Side-chain changes in a minibinder directed at a Chromatiaceae sigma factor

The target was a sigma-70 family RNA polymerase sigma factor from Chromatiaceae, one of the proteins that direct bacterial polymerase to promoters. Its site was a largely hydrophobic surface formed by helices and neighbouring loops, with tyrosines and charged residues among them.

Target sequence: MSAHGFGRPIAPEIIKAAQRGQPDALKRFYSHFADAVLRLCSGMLGSAEDGRDLTQDIFIKAFACLADIKQPLAVGGWLKQLSVRLALDTLRQRNRQQQLSDDESDNISDQSWNSAIDSLTRLDDVERIMAVLSEQQRVLVWLYAVEGYSHQQLAELLQLSEQNVRQQYRRALTKLATQLKQGEL

The starting design was a helical minibinder of 88 residues: MSEEAVRKRIEYFKKYGVKEEEFIYYFNLLSESLKEFFNKAFEKFKGYSYPEFIGKILEEGEEKLGEKEQKKLIIFLFFLVFAGLSNQ

Predicted structure:
């Protein structure tokens, strides 16, 4: 089964009931997506504690906005976009420039890899592993490798050239690989 | 690809914390053309340090692969590195 992250199937009936404010449906909506949101936030912020705090804020915001979603089947992509936006706001503390493009959802359909990382990555490992990267590198690595953003989407989001995005991604991945040299013996 | 060649790659990445089943799983997600690219790049760069090996494969991918395959190569290498770190 190729269930993964924000693209995990959820019955539209649950989303419609959650949109009406039904407590059991809101609980199931939260339980369905909480791990994905937590991993995104922990990876981007470099801290599991900060990730948990932001996750709570995201779901508070999500519950307030859920009734406005016109297409229940798009809820995963919508929640991902909300999560990325709020995580970036937390990191920058500058401004909330723009909503992310509609193209974010396209990467989910090609993302059998995300279910692999969900099964292998523990939250404690996310904090430890991502902590060696700079803030920009964490955002690049997580959004590109895990959440499936394109170089173009990341360049727009971070206000970098596509070439700079590729260069920073290479630096980030090689930096992670450097942490393994002692284990080769 | 021969059994011996696959075993060689498994043994290489095992040194960096990647379990056999993890390598096999990630490798089999690659398209046949991307498997061929990776196998050639592996043989070309296996003598470098692990960070250099990763960086050089990524650079070669930028030169030789289309954008879709570049993305899959990056994801594949990320999962191998992350798995190694997670297992250590």

All structures and effects on binding described here came from computation, and none was measured. In the starting model, the binder met the target mainly through helices 4 and 5, with further contacts from helices 1 and 2. Residues numbered above 88 belong to the target, and all others named here belong to the binder. Each mutant was built on, and compared with, the best design so far, termed the reference.

The L30S/A83V mutant's predicted affinity rose above that of the starting design. Leu30, in a binder loop, had only grazed the target's Trp113, and Ser30 made no lasting contact. Position 83, in helix 5, engaged the target as neither alanine nor valine. The contacts therefore did not explain the gain. Both changes were carried forward.

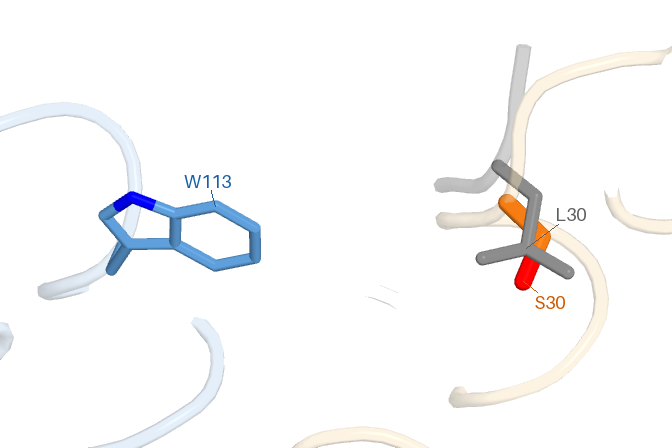
The L30S change beside target Trp113, with the old side chain in gray, the new one in orange and the target in blue. In every panel, a dashed line is a polar contact in that particular model; the discussion ignores those that don't recur across predictions.

With I74D in helix 5, the modelled affinity rose. Ile74 had rested against the target's Tyr144 and Tyr169. Asp74 kept that packing and formed a hydrogen bond to Tyr144, while its backbone bonded to Tyr169. Nearby, binder Lys71 shifted its hydrogen bond from the backbone of Gly148 to that of Tyr144. A carboxylate can accept a bond from a tyrosine hydroxyl, as isoleucine's side chain cannot, which plausibly accounted for the gain. This mutant became the reference.

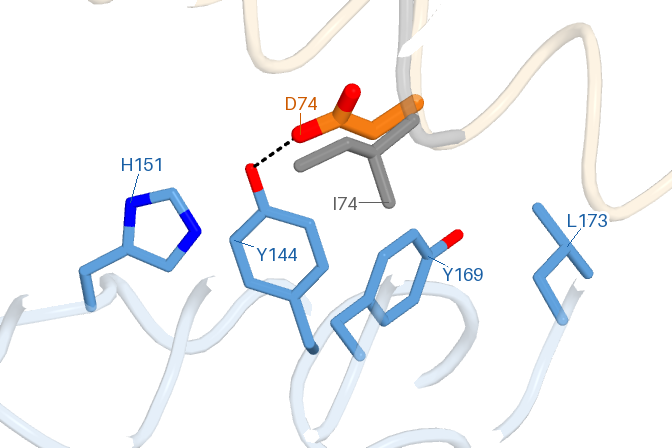
The I74D change among target Tyr144, His151, Tyr169 and Leu173.

Binding was predicted to improve with Y25E and V83Y. In helix 2, Glu25 gave up the contact that Tyr25 had made with target Ala116. Tyr83, however, reached Leu120 and Arg122 in a target loop that valine had not engaged, while binder Phe82 lost contact with Val126. An aromatic ring lying against leucine and arginine was the likelier source of the gain, although the changes were not tested separately. Both entered the reference.

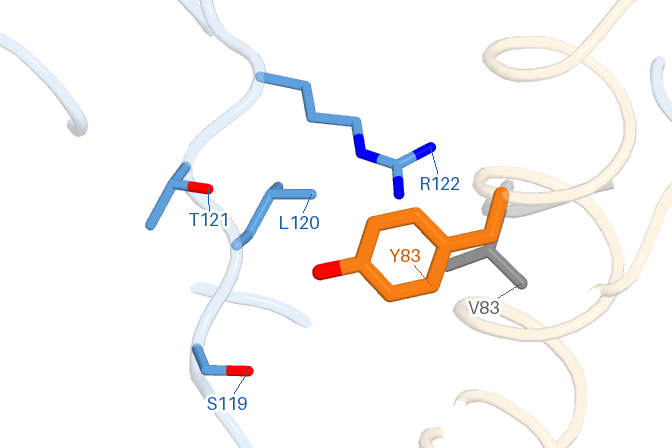
The V83Y change near target Ser119, Leu120, Thr121 and Arg122.

Computed affinity following F79L and S86K, both in helix 5, turned out essentially unchanged. Leu79 lay against target Trp113 and Ile117, whereas Phe79 had met Leu120. Lys86 lost the serine's hydrogen bonds to Arg122 and Asp125 and only brushed the target, while Phe82 regained Val126. New packing may have offset the lost polar contacts. The reference was retained.

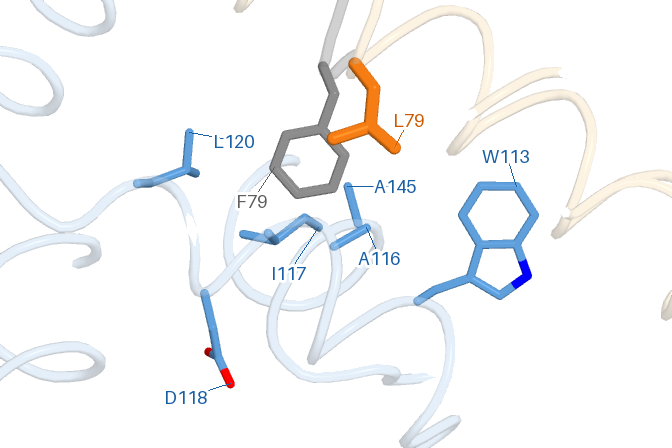
The F79L change with target residues including Trp113, Ile117 and Leu120.

The K15E mutant's expected affinity stayed level with the reference. This helix 1 position formed a main-chain hydrogen bond with the backbone of target Gly183 as either lysine or glutamate. Because that bond did not involve the side chain, reversing the charge presumably mattered little. The change was not kept.

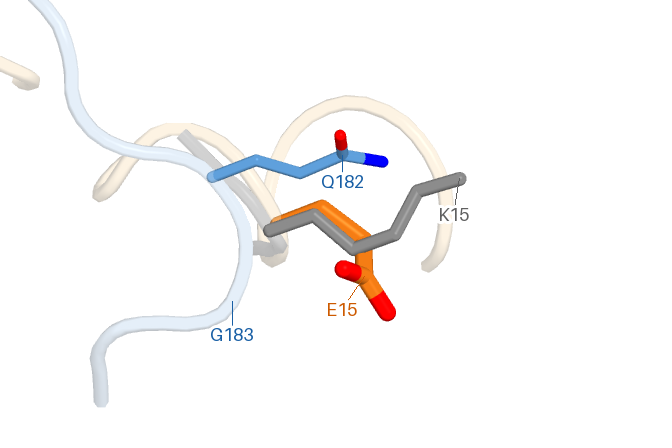
The K15E change beside target Gln182 and Gly183.

With Q70F and L85F in helix 5, predicted affinity fell sharply. Gln70 had only skimmed target His151 and Arg166, but Leu85 had nestled among Ile129, Leu176, Gln179 and Leu180, with its backbone bonded to Arg128. The mutant could not be placed reliably on the target, so its contacts were unknown. A rigid phenyl ring may have been too bulky for the leucine's pocket, though Q70F could also have contributed. Both changes were discarded.

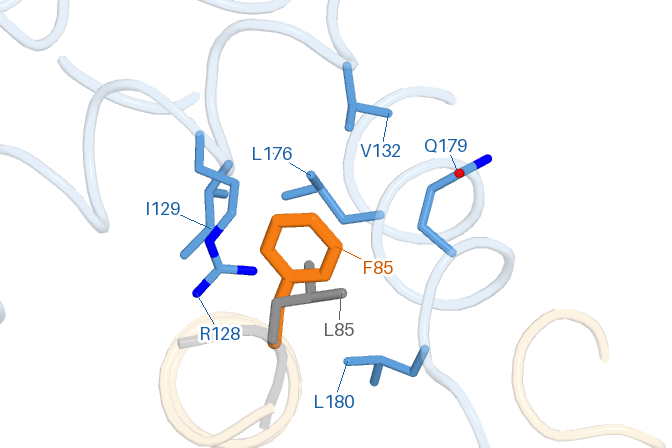
The L85F change with target residues including Arg128, Ile129, Leu176 and Leu180.

Modelled binding worsened with K71L and Y83L, also in helix 5. Lys71 had hydrogen-bonded to the target backbone at Tyr144, Gly148 and Tyr149, whereas Leu71, lacking the amino group, merely leaned on Tyr144. Leu83 lost the tyrosine's contacts with Leu120 and Arg122. Either loss could have caused the decline, which came despite a new contact between binder Val81 and Leu173. The reference stood.

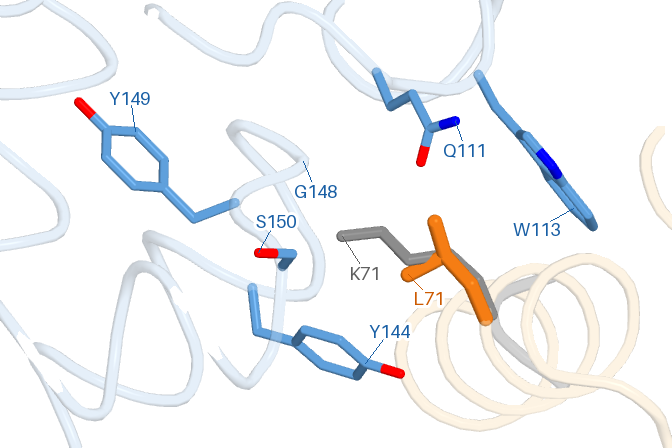
The K71L change with target residues including Tyr144, Gly148 and Tyr149.

Predicted affinity following E62Y and L85E turned out far lower. Glu62, in helix 4, had lain against target Arg166 and formed a salt bridge with Arg170, which a neutral tyrosine could not replace. L85E put a charge where leucine had filled a mostly hydrophobic pocket. Both were plausible penalties, but the model gave no dependable arrangement of the complex in which to examine them. Neither change was kept.

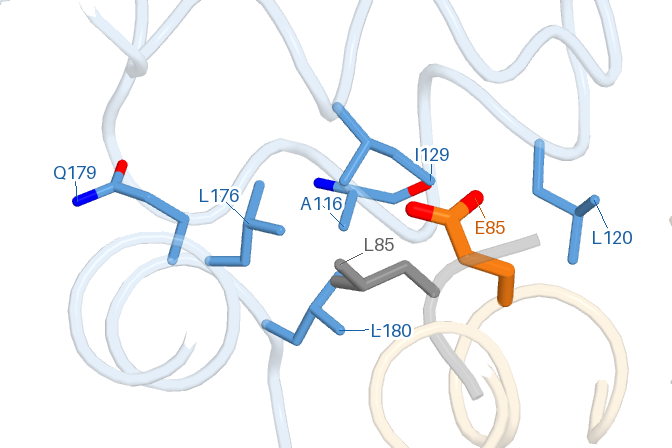
The L85E change with target residues including Ile129, Leu176, Gln179 and Leu180.

The P51D/E59K mutant's computed affinity remained close to that of the reference. In helix 4, Asp51 preserved the proline's contacts with target Ala177 and Thr178 and added Thr174. Lys59 packed against Arg170, which Glu59 had scarcely reached, but this brought like charges together. Binder Tyr16 also lost contact with Leu180. These gains and losses may have cancelled, and the reference was left as it was.

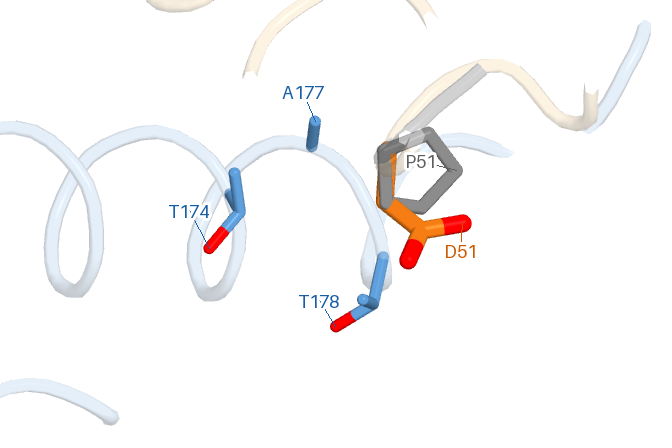
The P51D change beside target Thr174, Ala177 and Thr178.

With F82E alone, the expected affinity dropped steeply. Phe82, in helix 5, had spanned target Leu120 and Ile129, whereas Glu82 touched only Ile129. New contacts from binder Phe78 to Leu176 and from Gln88 to the backbone of Gln179 did not compensate. The likely cause was the loss of aromatic packing, together with the cost of holding a carboxylate against a nonpolar surface. The change was rejected.

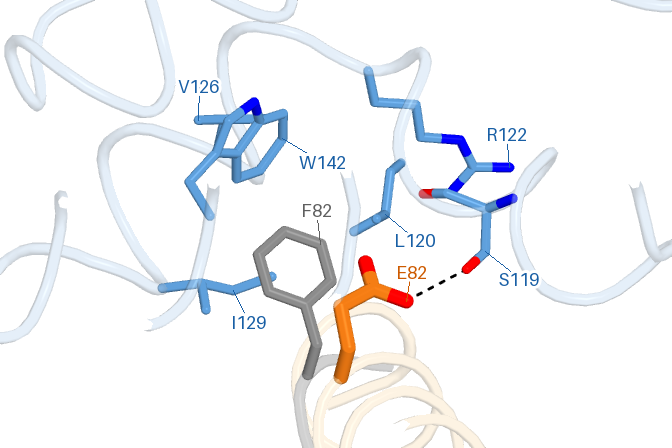
The F82E change with target residues including Leu120, Val126, Ile129 and Trp142.

Binding was predicted to weaken with K71G and F82L. Gly71 lost the lysine's hydrogen bonds to the target backbone and kept only a faint contact with Tyr144; glycine also tends to destabilize helices. Leu82 still met Leu120 and Ile129, although binder Ser86 lost its bond to Asp125. The contacts pointed more towards position 71, but a cost from the smaller side chain at 82 could not be excluded. Neither change was adopted.

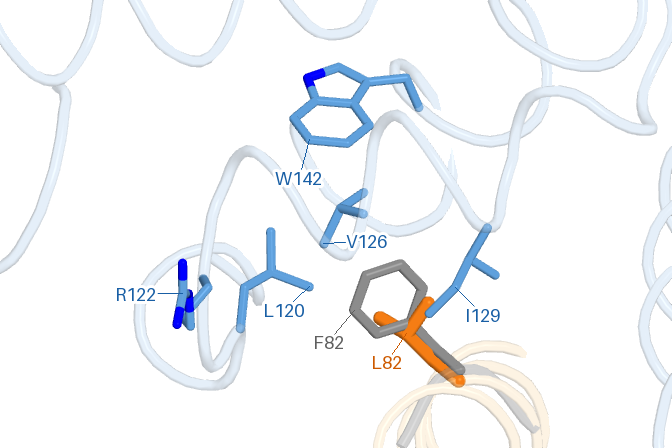
The F82L change among target Leu120, Arg122, Val126, Ile129 and Trp142.

Modelled affinity following L29V and F79M was about the same as the reference's. Position 29, in helix 2, had no persistent target contact before or after. Met79 maintained the contact with Leu120 and added Ile117, and Phe82 again reached Val126. Together with the earlier leucine, this suggested that position 79 accepted various sizeable hydrophobic side chains. The reference was not replaced.

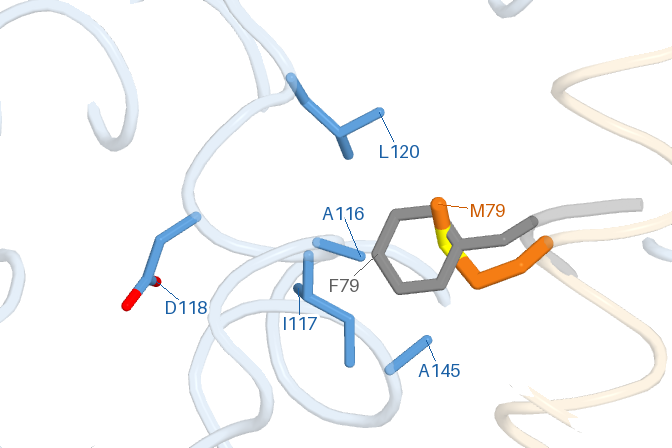
The F79M change with target residues including Ile117, Leu120 and Ala145.

The P51Q/S86P mutant's predicted affinity sank far below the reference. Gln51 touched target Thr174 and Thr178 but no longer Ala177. Pro86 lost the serine's bonds to Arg122 and Asp125 and instead made a backbone bond to Arg128. Binder Lys71 also ceased to pack against Gly148, and Gln88 lost its bond to the Lys181 backbone. Since the Lys86 mutant had shed the same serine bonds without a net penalty, distortion of helix 5 by proline seemed the likelier cause, though P51Q may have shared in it. Both were set aside.

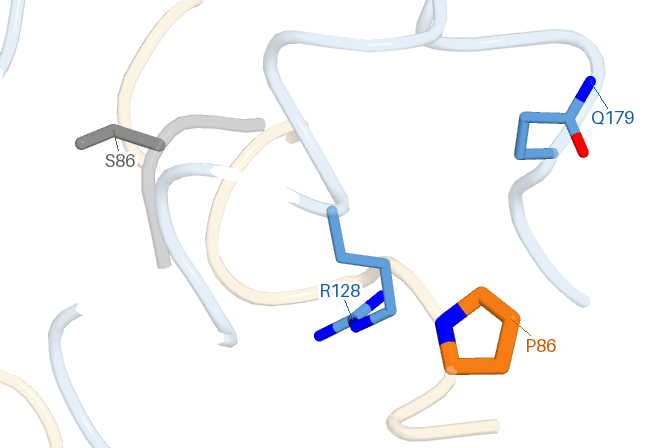
The S86P change near target Arg128 and Gln179, with the old binder superimposed on the new pose.

With Y26F and E59D, computed affinity stayed roughly where it was. In helix 2, Phe26 settled against target Ala116, whereas Tyr26 had lightly touched Ile117. Asp59 formed a salt bridge with Arg170, but Glu62 lost its own bridge to that residue and its contact with Arg166. Binder Gln70 gained a bond to Arg166, and Val81 met Leu173. One acid had apparently taken over from another at Arg170, and the reference was retained.

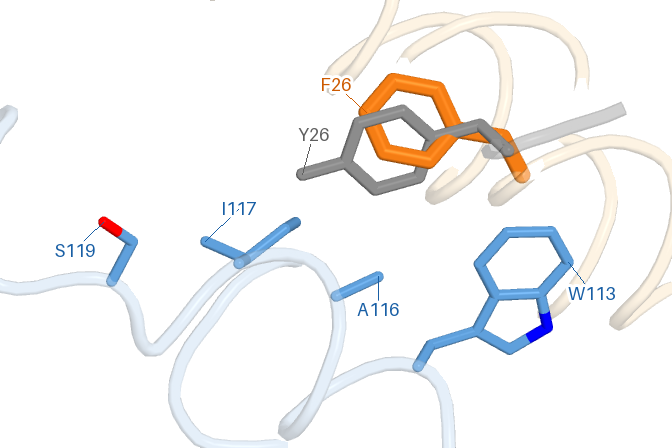
The Y26F change near target Trp113, Ala116, Ile117 and Ser119.

Predicted binding worsened with F82L and L85P. Leu82 again preserved the contacts with target Leu120 and Ile129. Pro85 still touched Ile129 and Leu180 but lost Leu176, Gln179 and the backbone bond to Arg128. Binder Tyr16 lost its packing against Gln182, and Ser86 and Gln88 lost their bonds to Asp125 and Lys181, respectively. Proline probably underfilled the pocket and disturbed the end of the helix, although F82L was never tested alone. Neither change was carried forward.

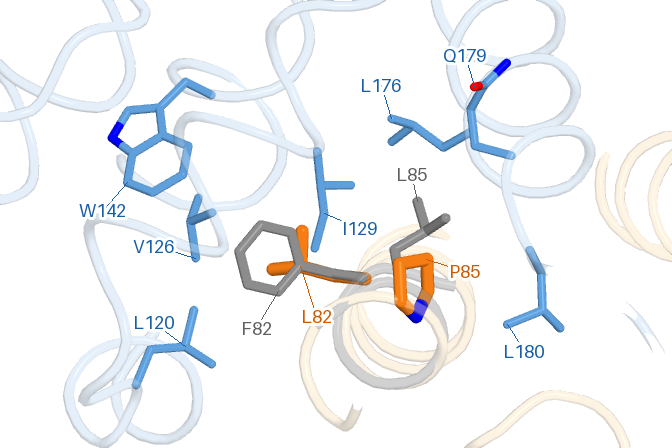
The L85P and F82L changes with target residues including Leu120, Ile129, Leu176 and Leu180.

The best design overall carried Y25E, L30S, I74D and A83Y relative to the start. It was predicted to bind far better than the starting design, and its interface was modelled with confidence.

Final sequence: MSEEAVRKRIEYFKKYGVKEEEFIEYFNLSSESLKEFFNKAFEKFKGYSYPEFIGKILEEGEEKLGEKEQKKLDIFLFFLVFYGLSNQ

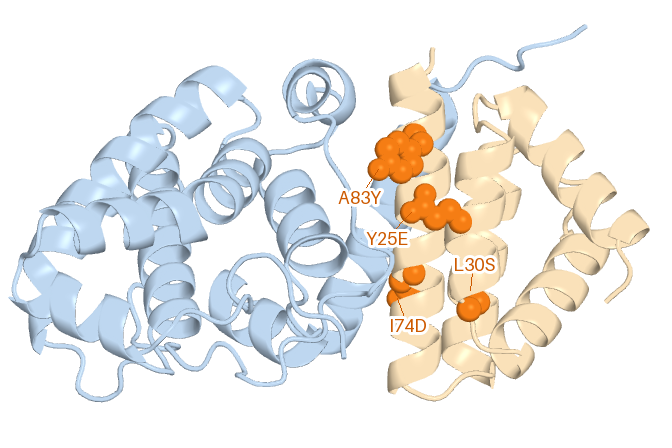
The whole final complex, with the target in pale blue, the binder in pale orange and the side chains that differ from the start as orange spheres.

The predictions favoured a binder whose helix 5 presented a hydrophobic face through Ile75, Phe78, Phe79, Val81, Phe82 and Leu85. The best model had a large nonpolar side chain at 82 against target Leu120 and Ile129, and leucine at 85 between Ile129 and Leu176. Around this core, the predictions favoured aspartate at 74 to bond with Tyr144 and, on the evidence of paired changes, lysine at 71 for the target backbone and tyrosine at 83 for Leu120 and Arg122. Helix 4 added packing from Leu173 to Leu180 and an acid, at 62 or 59, for Arg170. Positions 15, 26, 29, 59 and 79 appeared tolerant of the changes tried. The clearest thing to avoid was an acid at 82; less certainly, the predictions also disfavoured phenylalanine or glutamate at 85, proline at 85 or 86, and removal of Lys71.